Engineer: How does a small helical protein cover a surface that is largely greasy but interrupted by charges? That is the problem posed by this mostly helical site on a bacteriophage protein, and our candidate is a 74-residue minibinder.

The target sequence: MSLLNSKTITIESGRDAGKTFVITEMPIVKADDWAMRALFTIANGGVDIGDIRPEMGMMAMAHVAIKALANIRAEDGIPLLNELLDCVQIVPSGGNARAIEFNADIRDVKTLFLLRKEALAIHIDFFTQGGGSDSNS

The starting binder: SNINEDGESPEEQERIRREFRAFIDSLLDASDAQLDRIEELMDSGEASEEEIQRALDKFNMILMQLIWHALIVN

Analyst: Every structure and outcome we discuss is a computed prediction, and none comes from an experiment. The binder's second helix lays nonpolar side chains against target residues such as Leu39, Leu69 and Leu120, while its first helix adds packing and salt bridges to the target's Lys110 and Lys117. Each mutant is compared with the reference, meaning the best design so far.

Engineer: What does L66I do, in the second helix?

Analyst: The modelled interface improves, and this mutant becomes the reference. Binder Ile66 rests against the target's Leu120 and Ile124, just as leucine does, so the contacts alone don't explain the gain. Isoleucine branches closer to the backbone and may fit that nonpolar patch more snugly.

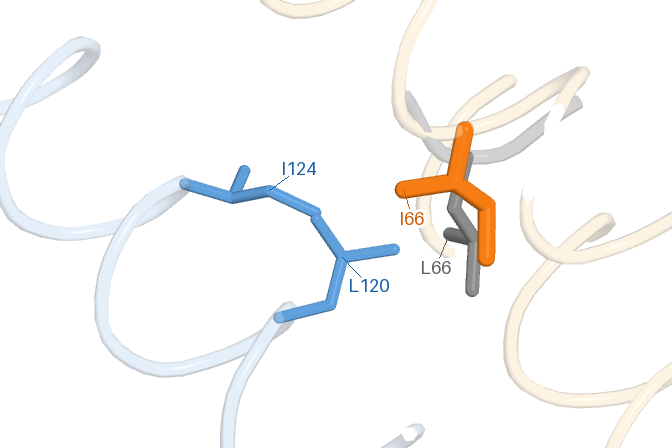
L66I beside target Leu120 and Ile124, with the old side chain in gray, the new one in orange and target residues in blue. Throughout, dashed lines are the polar contacts of just the one model drawn; a bond that most other predictions lack is treated as absent in the text.

Engineer: And Q65W, next door?

Analyst: The modelled interface deteriorates, so Gln65 stays. Tryptophan retains glutamine's contact with target Leu69 and reaches target Ile66, but binder Asn74 loses its hydrogen bond to the backbone of target Phe127. The bulky ring may shift how the helix sits.

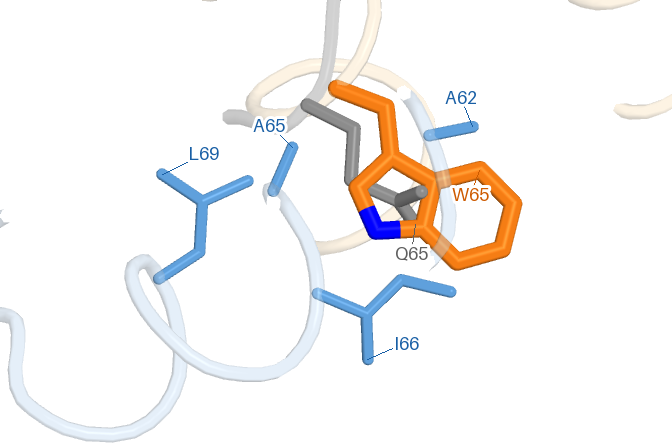
Q65W with target Ala62, Ala65, Ile66 and Leu69.

Engineer: What about S31E+N74M, in the first helix and at the binder's tail?

Analyst: The modelled interface is essentially unchanged, and neither substitution is kept. Glu31 leans on target Lys117, which serine only grazes. Met74 still touches target Phe127 but lacks asparagine's hydrogen bond, and binder Leu63 slips off target Arg116 and Lys117. Gains and losses may cancel.

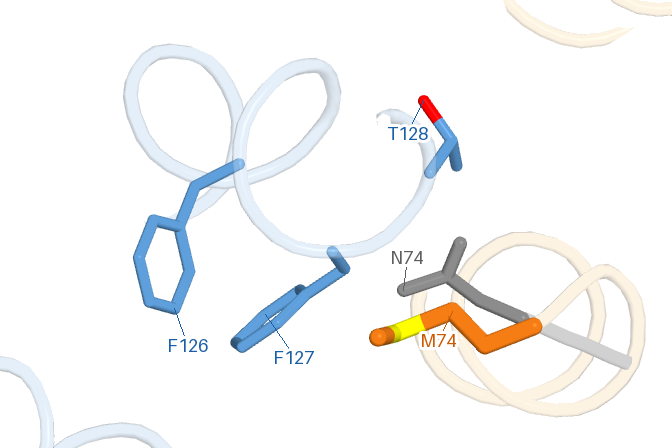
N74M with target Phe126, Phe127 and Thr128.

Engineer: How does I62L fare in the second helix?

Analyst: It leaves the modelled interface about where it is, so Ile62 remains. Neither side chain makes lasting contact with the target, which probably explains why exchanging these isomers matters little, despite some contact shifts elsewhere.

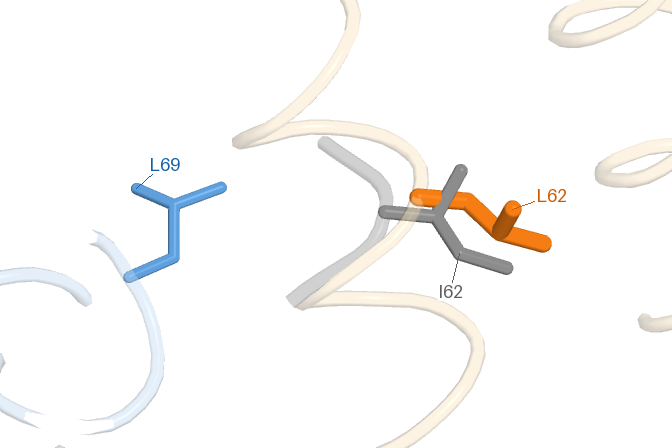
I62L with target Leu69.

Engineer: W68L trades a large ring on that helix for a smaller side chain. What follows?

Analyst: The modelled interface holds steady, and the reference keeps Trp68. Tryptophan spans the target's Ile42, Val47, Ile52, Val64 and Ala68, whereas leucine meets Ile42 and Ala65. A smaller nonpolar group apparently suffices, so a broad footprint need not make a residue indispensable.

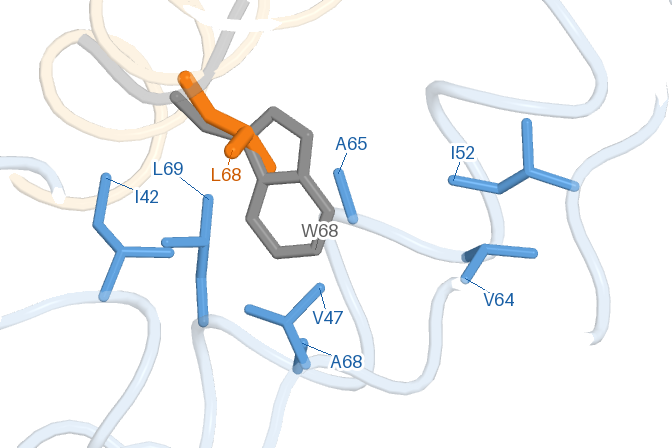
W68L with target residues including Ile42, Val47, Ile52 and Ala65.

Engineer: What happens with E39H, in the first helix?

Analyst: The modelled interface deteriorates sharply, and Glu39 stays. Glutamate forms a salt bridge with target Lys110. Histidine hydrogen-bonds to that lysine and to target Ser13, but is mostly uncharged. The lost charge pairing is one suspect, though binder Leu28 also leaves target Lys117, so histidine may instead disturb the helix's fit.

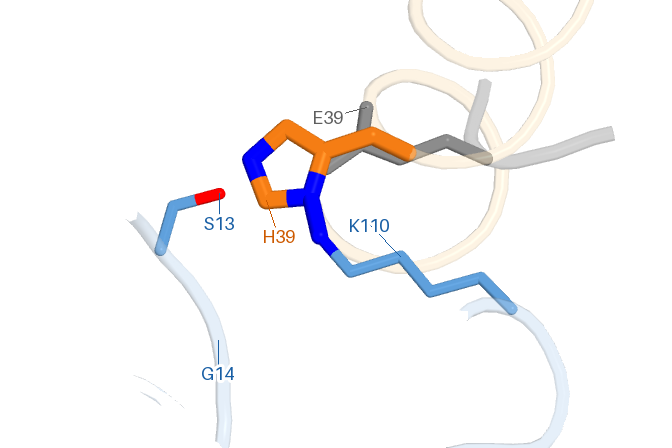
E39H with target Ser13, Gly14 and Lys110.

Engineer: And F23M+I67K, one substitution in each helix?

Analyst: There is a severe deterioration of the modelled interface, and both are dropped. In the reference, Phe23 covers target Met58 and Ala62, and Ile67 sits against target Trp34 and Leu120. The mutant cannot be placed on the target with confidence. Burying lysine's charge among nonpolar groups is a plausible cause, but its effect can't be separated from losing the phenyl ring.

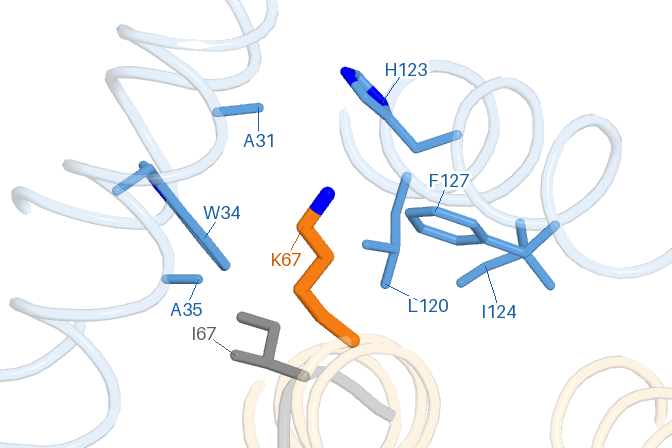
I67K with target residues including Trp34, Leu120 and Ile124.

Engineer: What does L71Y do near the end of the second helix?

Analyst: It makes the modelled interface deteriorate greatly, so Leu71 is retained. Leucine nestles against the target's Ala35, Ala38 and Leu39. With tyrosine, no reliable bound arrangement emerges, and there are no new contacts to interpret. Its long ring and polar hydroxyl may not fit that nonpolar space.

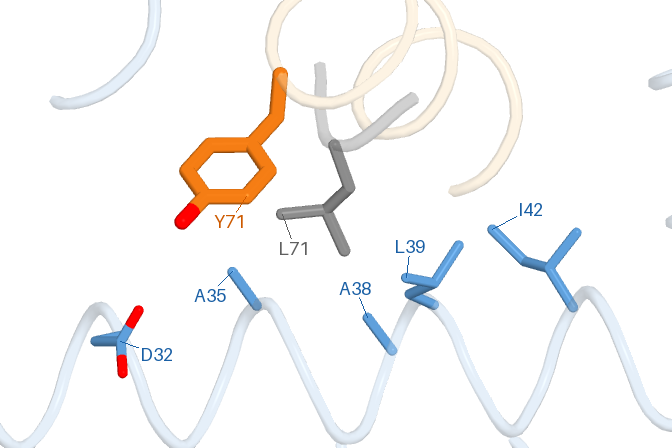
L71Y with target residues including Ala35, Ala38 and Leu39.

Engineer: How about F20N+I72V, in the first and second helices respectively?

Analyst: The modelled interface improves greatly, and both substitutions enter the reference. Phe20 touches target Thr128, while Asn20 lies against target Met58. Val72 keeps isoleucine's contact with target Ile49 but gives up Ile52. Binder Ala70 now reaches target Phe127, and binder Glu8 comes near the like-charged target Glu55. Smaller side chains may let the binder settle differently, though neither substitution can be credited alone.

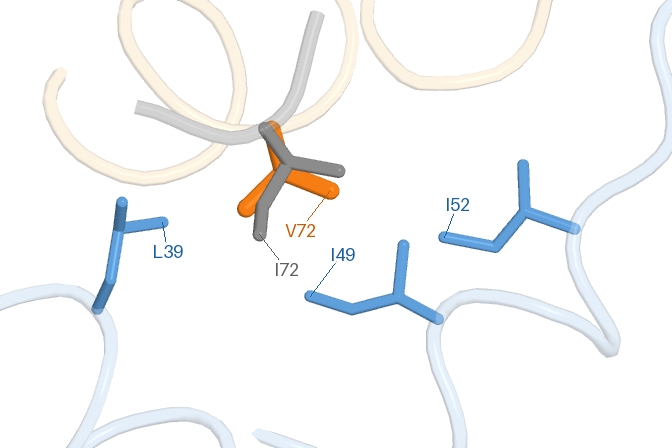
I72V with target Leu39, Ile49 and Ile52.

Engineer: What comes of H69M, in the second helix?

Analyst: Here the modelled interface deteriorates, so His69 stays. Histidine contacts target Ala62, whereas methionine turns to target Met58, and binder Trp68 loses target Ala68. The compact ring may suit this spot better than a flexible, greasier chain.

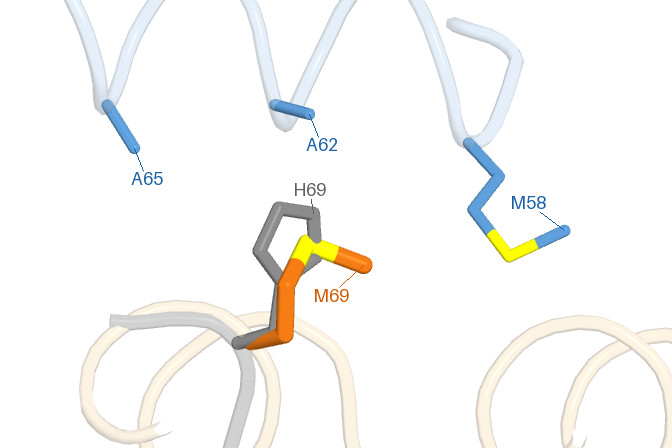
H69M with target Met58, Ala62 and Ala65.

Engineer: And a short, branched side chain at binder position 65, with Q65V?

Analyst: The modelled interface deteriorates heavily, and the reference stands. Valine keeps the contact with target Leu69 and adds target Ala65, but the binder's Asn20, Trp68 and His69 lose the target's Met58, Ala68 and Ala62, respectively. Since tryptophan also does harm, size alone is an unlikely explanation. Glutamine's flexibility or polarity may matter.

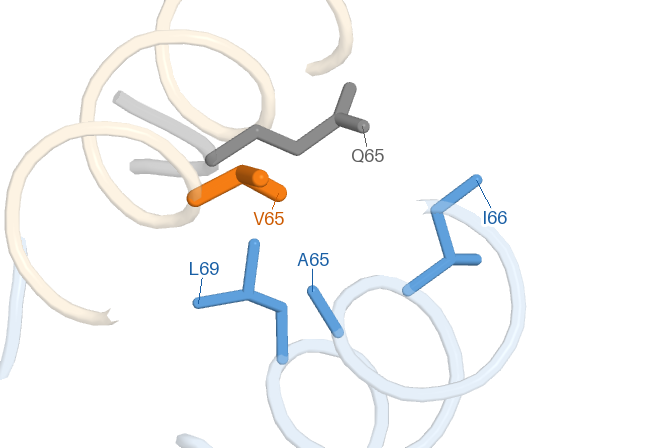
Q65V with target Ala65, Ile66 and Leu69.

Engineer: What if binder Leu71 shrinks, in L71A?

Analyst: A large deterioration of the modelled interface follows, so leucine remains. In this reference it touches the target's Ala35, Leu39 and Phe127, while alanine reaches only Leu39. Taken with tyrosine, this suggests a pocket that needs filling but has limited room.

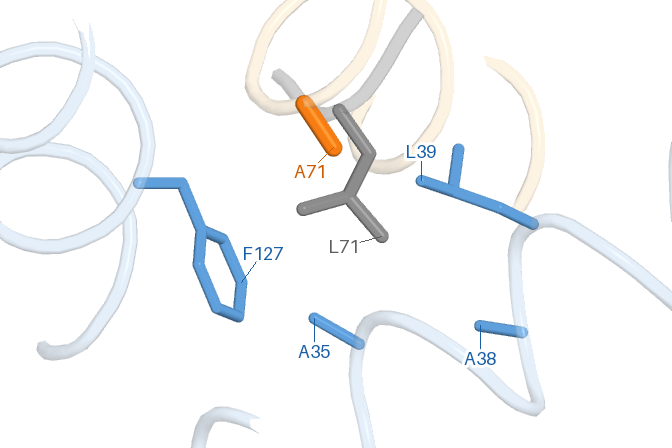
L71A with target Ala35, Ala38, Leu39 and Phe127.

Engineer: What about E8L, in the loop before the first helix?

Analyst: With this one the modelled interface improves, and Leu8 is carried forward. Both side chains lie against target Pro54, but leucine removes the negative charge beside target Glu55. Relief of that repulsion is the likely benefit, and a nonpolar group also suits proline's ring.

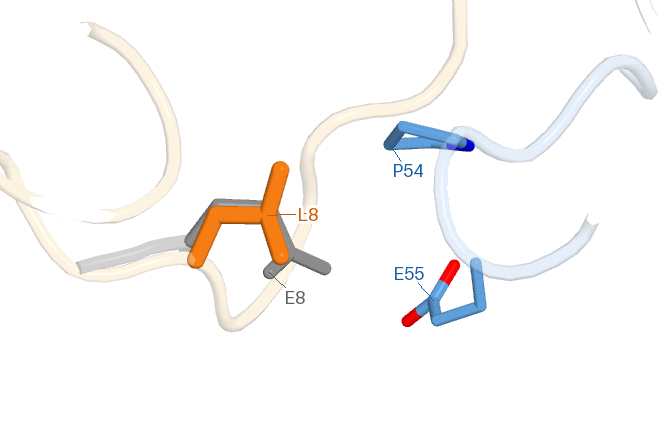
E8L with target Pro54 and Glu55.

Engineer: How does I3M+Q65F turn out, changing that loop and the second helix together?

Analyst: The modelled interface deteriorates severely, and neither is adopted. Ile3 rests on target Ile52 and Pro54, whereas Met3 finds no stable partner. Phe65 adds target Ala62 and Ala65 to the Leu69 contact, yet binder Leu8 and Ile16 come off Pro54. Either substitution could be responsible, although the result agrees with the other replacements of Gln65.

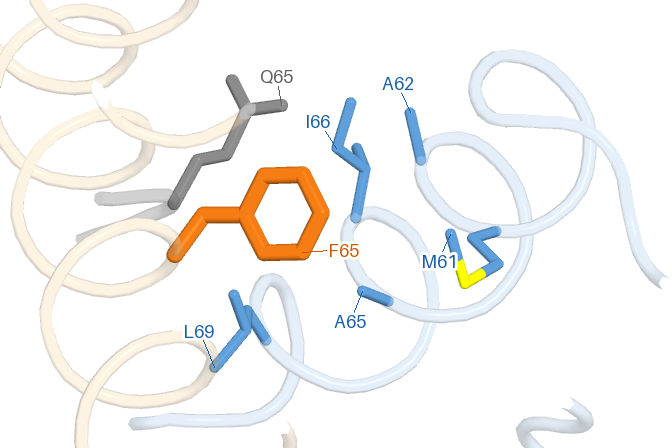
Q65F with target residues including Ala62, Ala65 and Leu69.

Engineer: What is the effect of I66E on the binder's second helix?

Analyst: It brings a steep deterioration in the modelled interface, so isoleucine stays. Glutamate keeps target Leu120 but loses target Ile124. A carboxylate probably pays dearly for shedding water against a patch that accommodates leucine and isoleucine.

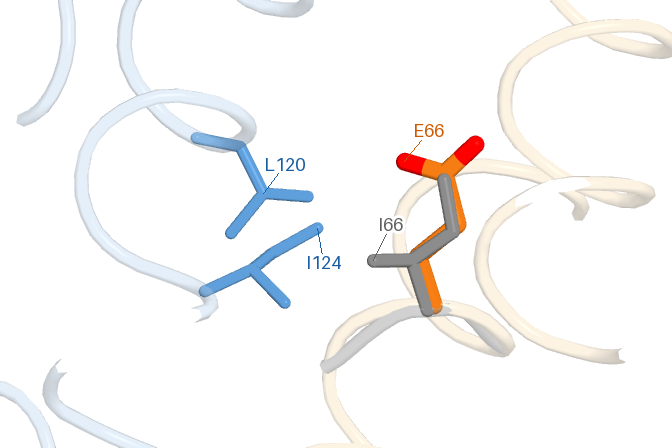
I66E with target Leu120 and Ile124.

Engineer: And N60R, earlier in that helix?

Analyst: The modelled interface deteriorates, leaving Asn60 in place. Asparagine touches target Leu81, and arginine extends to target Ile78 and Phe113 as well, while binder Leu63 loses target Arg116. A long, charged side chain may sit poorly among these nonpolar groups despite its wider reach.

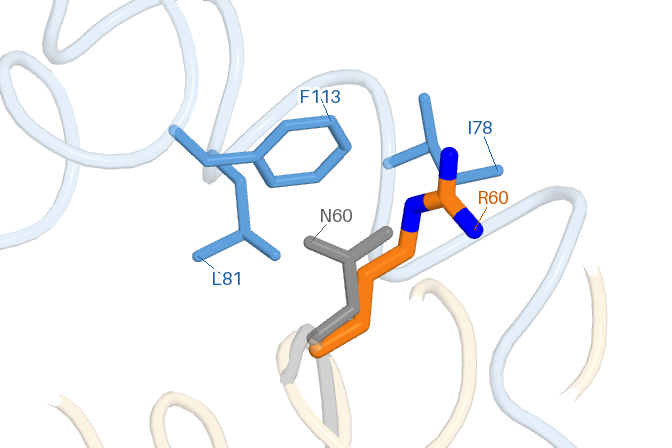
N60R with target Ile78, Leu81 and Phe113.

Engineer: What does E39W do in the first helix?

Analyst: The modelled interface shows no clear change, and Glu39 is kept. Tryptophan gives up the salt bridge to target Lys110 and a hydrogen bond to target Ser13, lying instead against the target's Gly14 and Lys110. Its broad ring may compensate through packing. The salt bridge therefore looks replaceable, and its loss alone can't explain the histidine result.

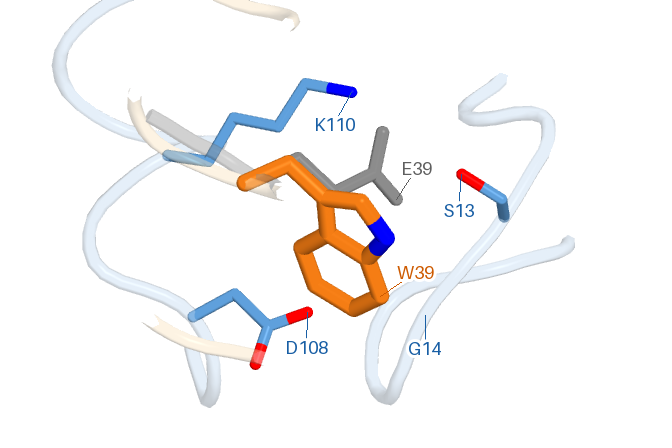
E39W with target Ser13, Gly14, Asp108 and Lys110.

Engineer: Which design ranks highest overall?

Analyst: The one carrying E8L+F20N+L66I+I72V. Its interface is confidently predicted and ranks far above that of the start.

Its sequence: SNINEDGLSPEEQERIRRENRAFIDSLLDASDAQLDRIEELMDSGEASEEEIQRALDKFNMILMQIIWHALVVN

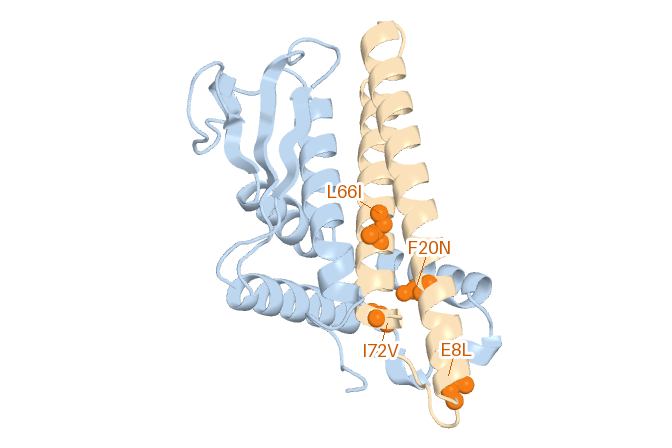
The whole final complex, with the target in pale blue, the binder in pale orange and side chains that differ from the start as orange spheres.

Engineer: So what does this target want from a binder?

Analyst: The predictions favor nonpolar side chains of fitting size along the second helix. The clearest cases are binder Ile66 against target Leu120 and Ile124, and binder Leu71 against target Ala35, Leu39 and Phe127. The binder's Ile67 and first-helix Phe23 may belong to that core too, although they are only changed together. Likewise, its Asn20 and Val72 are favored as a pair.

Around the core, the predictions prefer the binder's polar Asn60, Gln65 and His69 to the alternatives tried, and leucine over glutamate at binder position 8, near target Glu55. Binder position 39 accepts glutamate or tryptophan against target Lys110, but not histidine, while binder positions 62 and 68 tolerate leucine. The things to avoid are charge against the nonpolar patches, like charges side by side, a much larger or smaller residue in place of Leu71, and a greasy replacement for Gln65, even when it touches more of the target.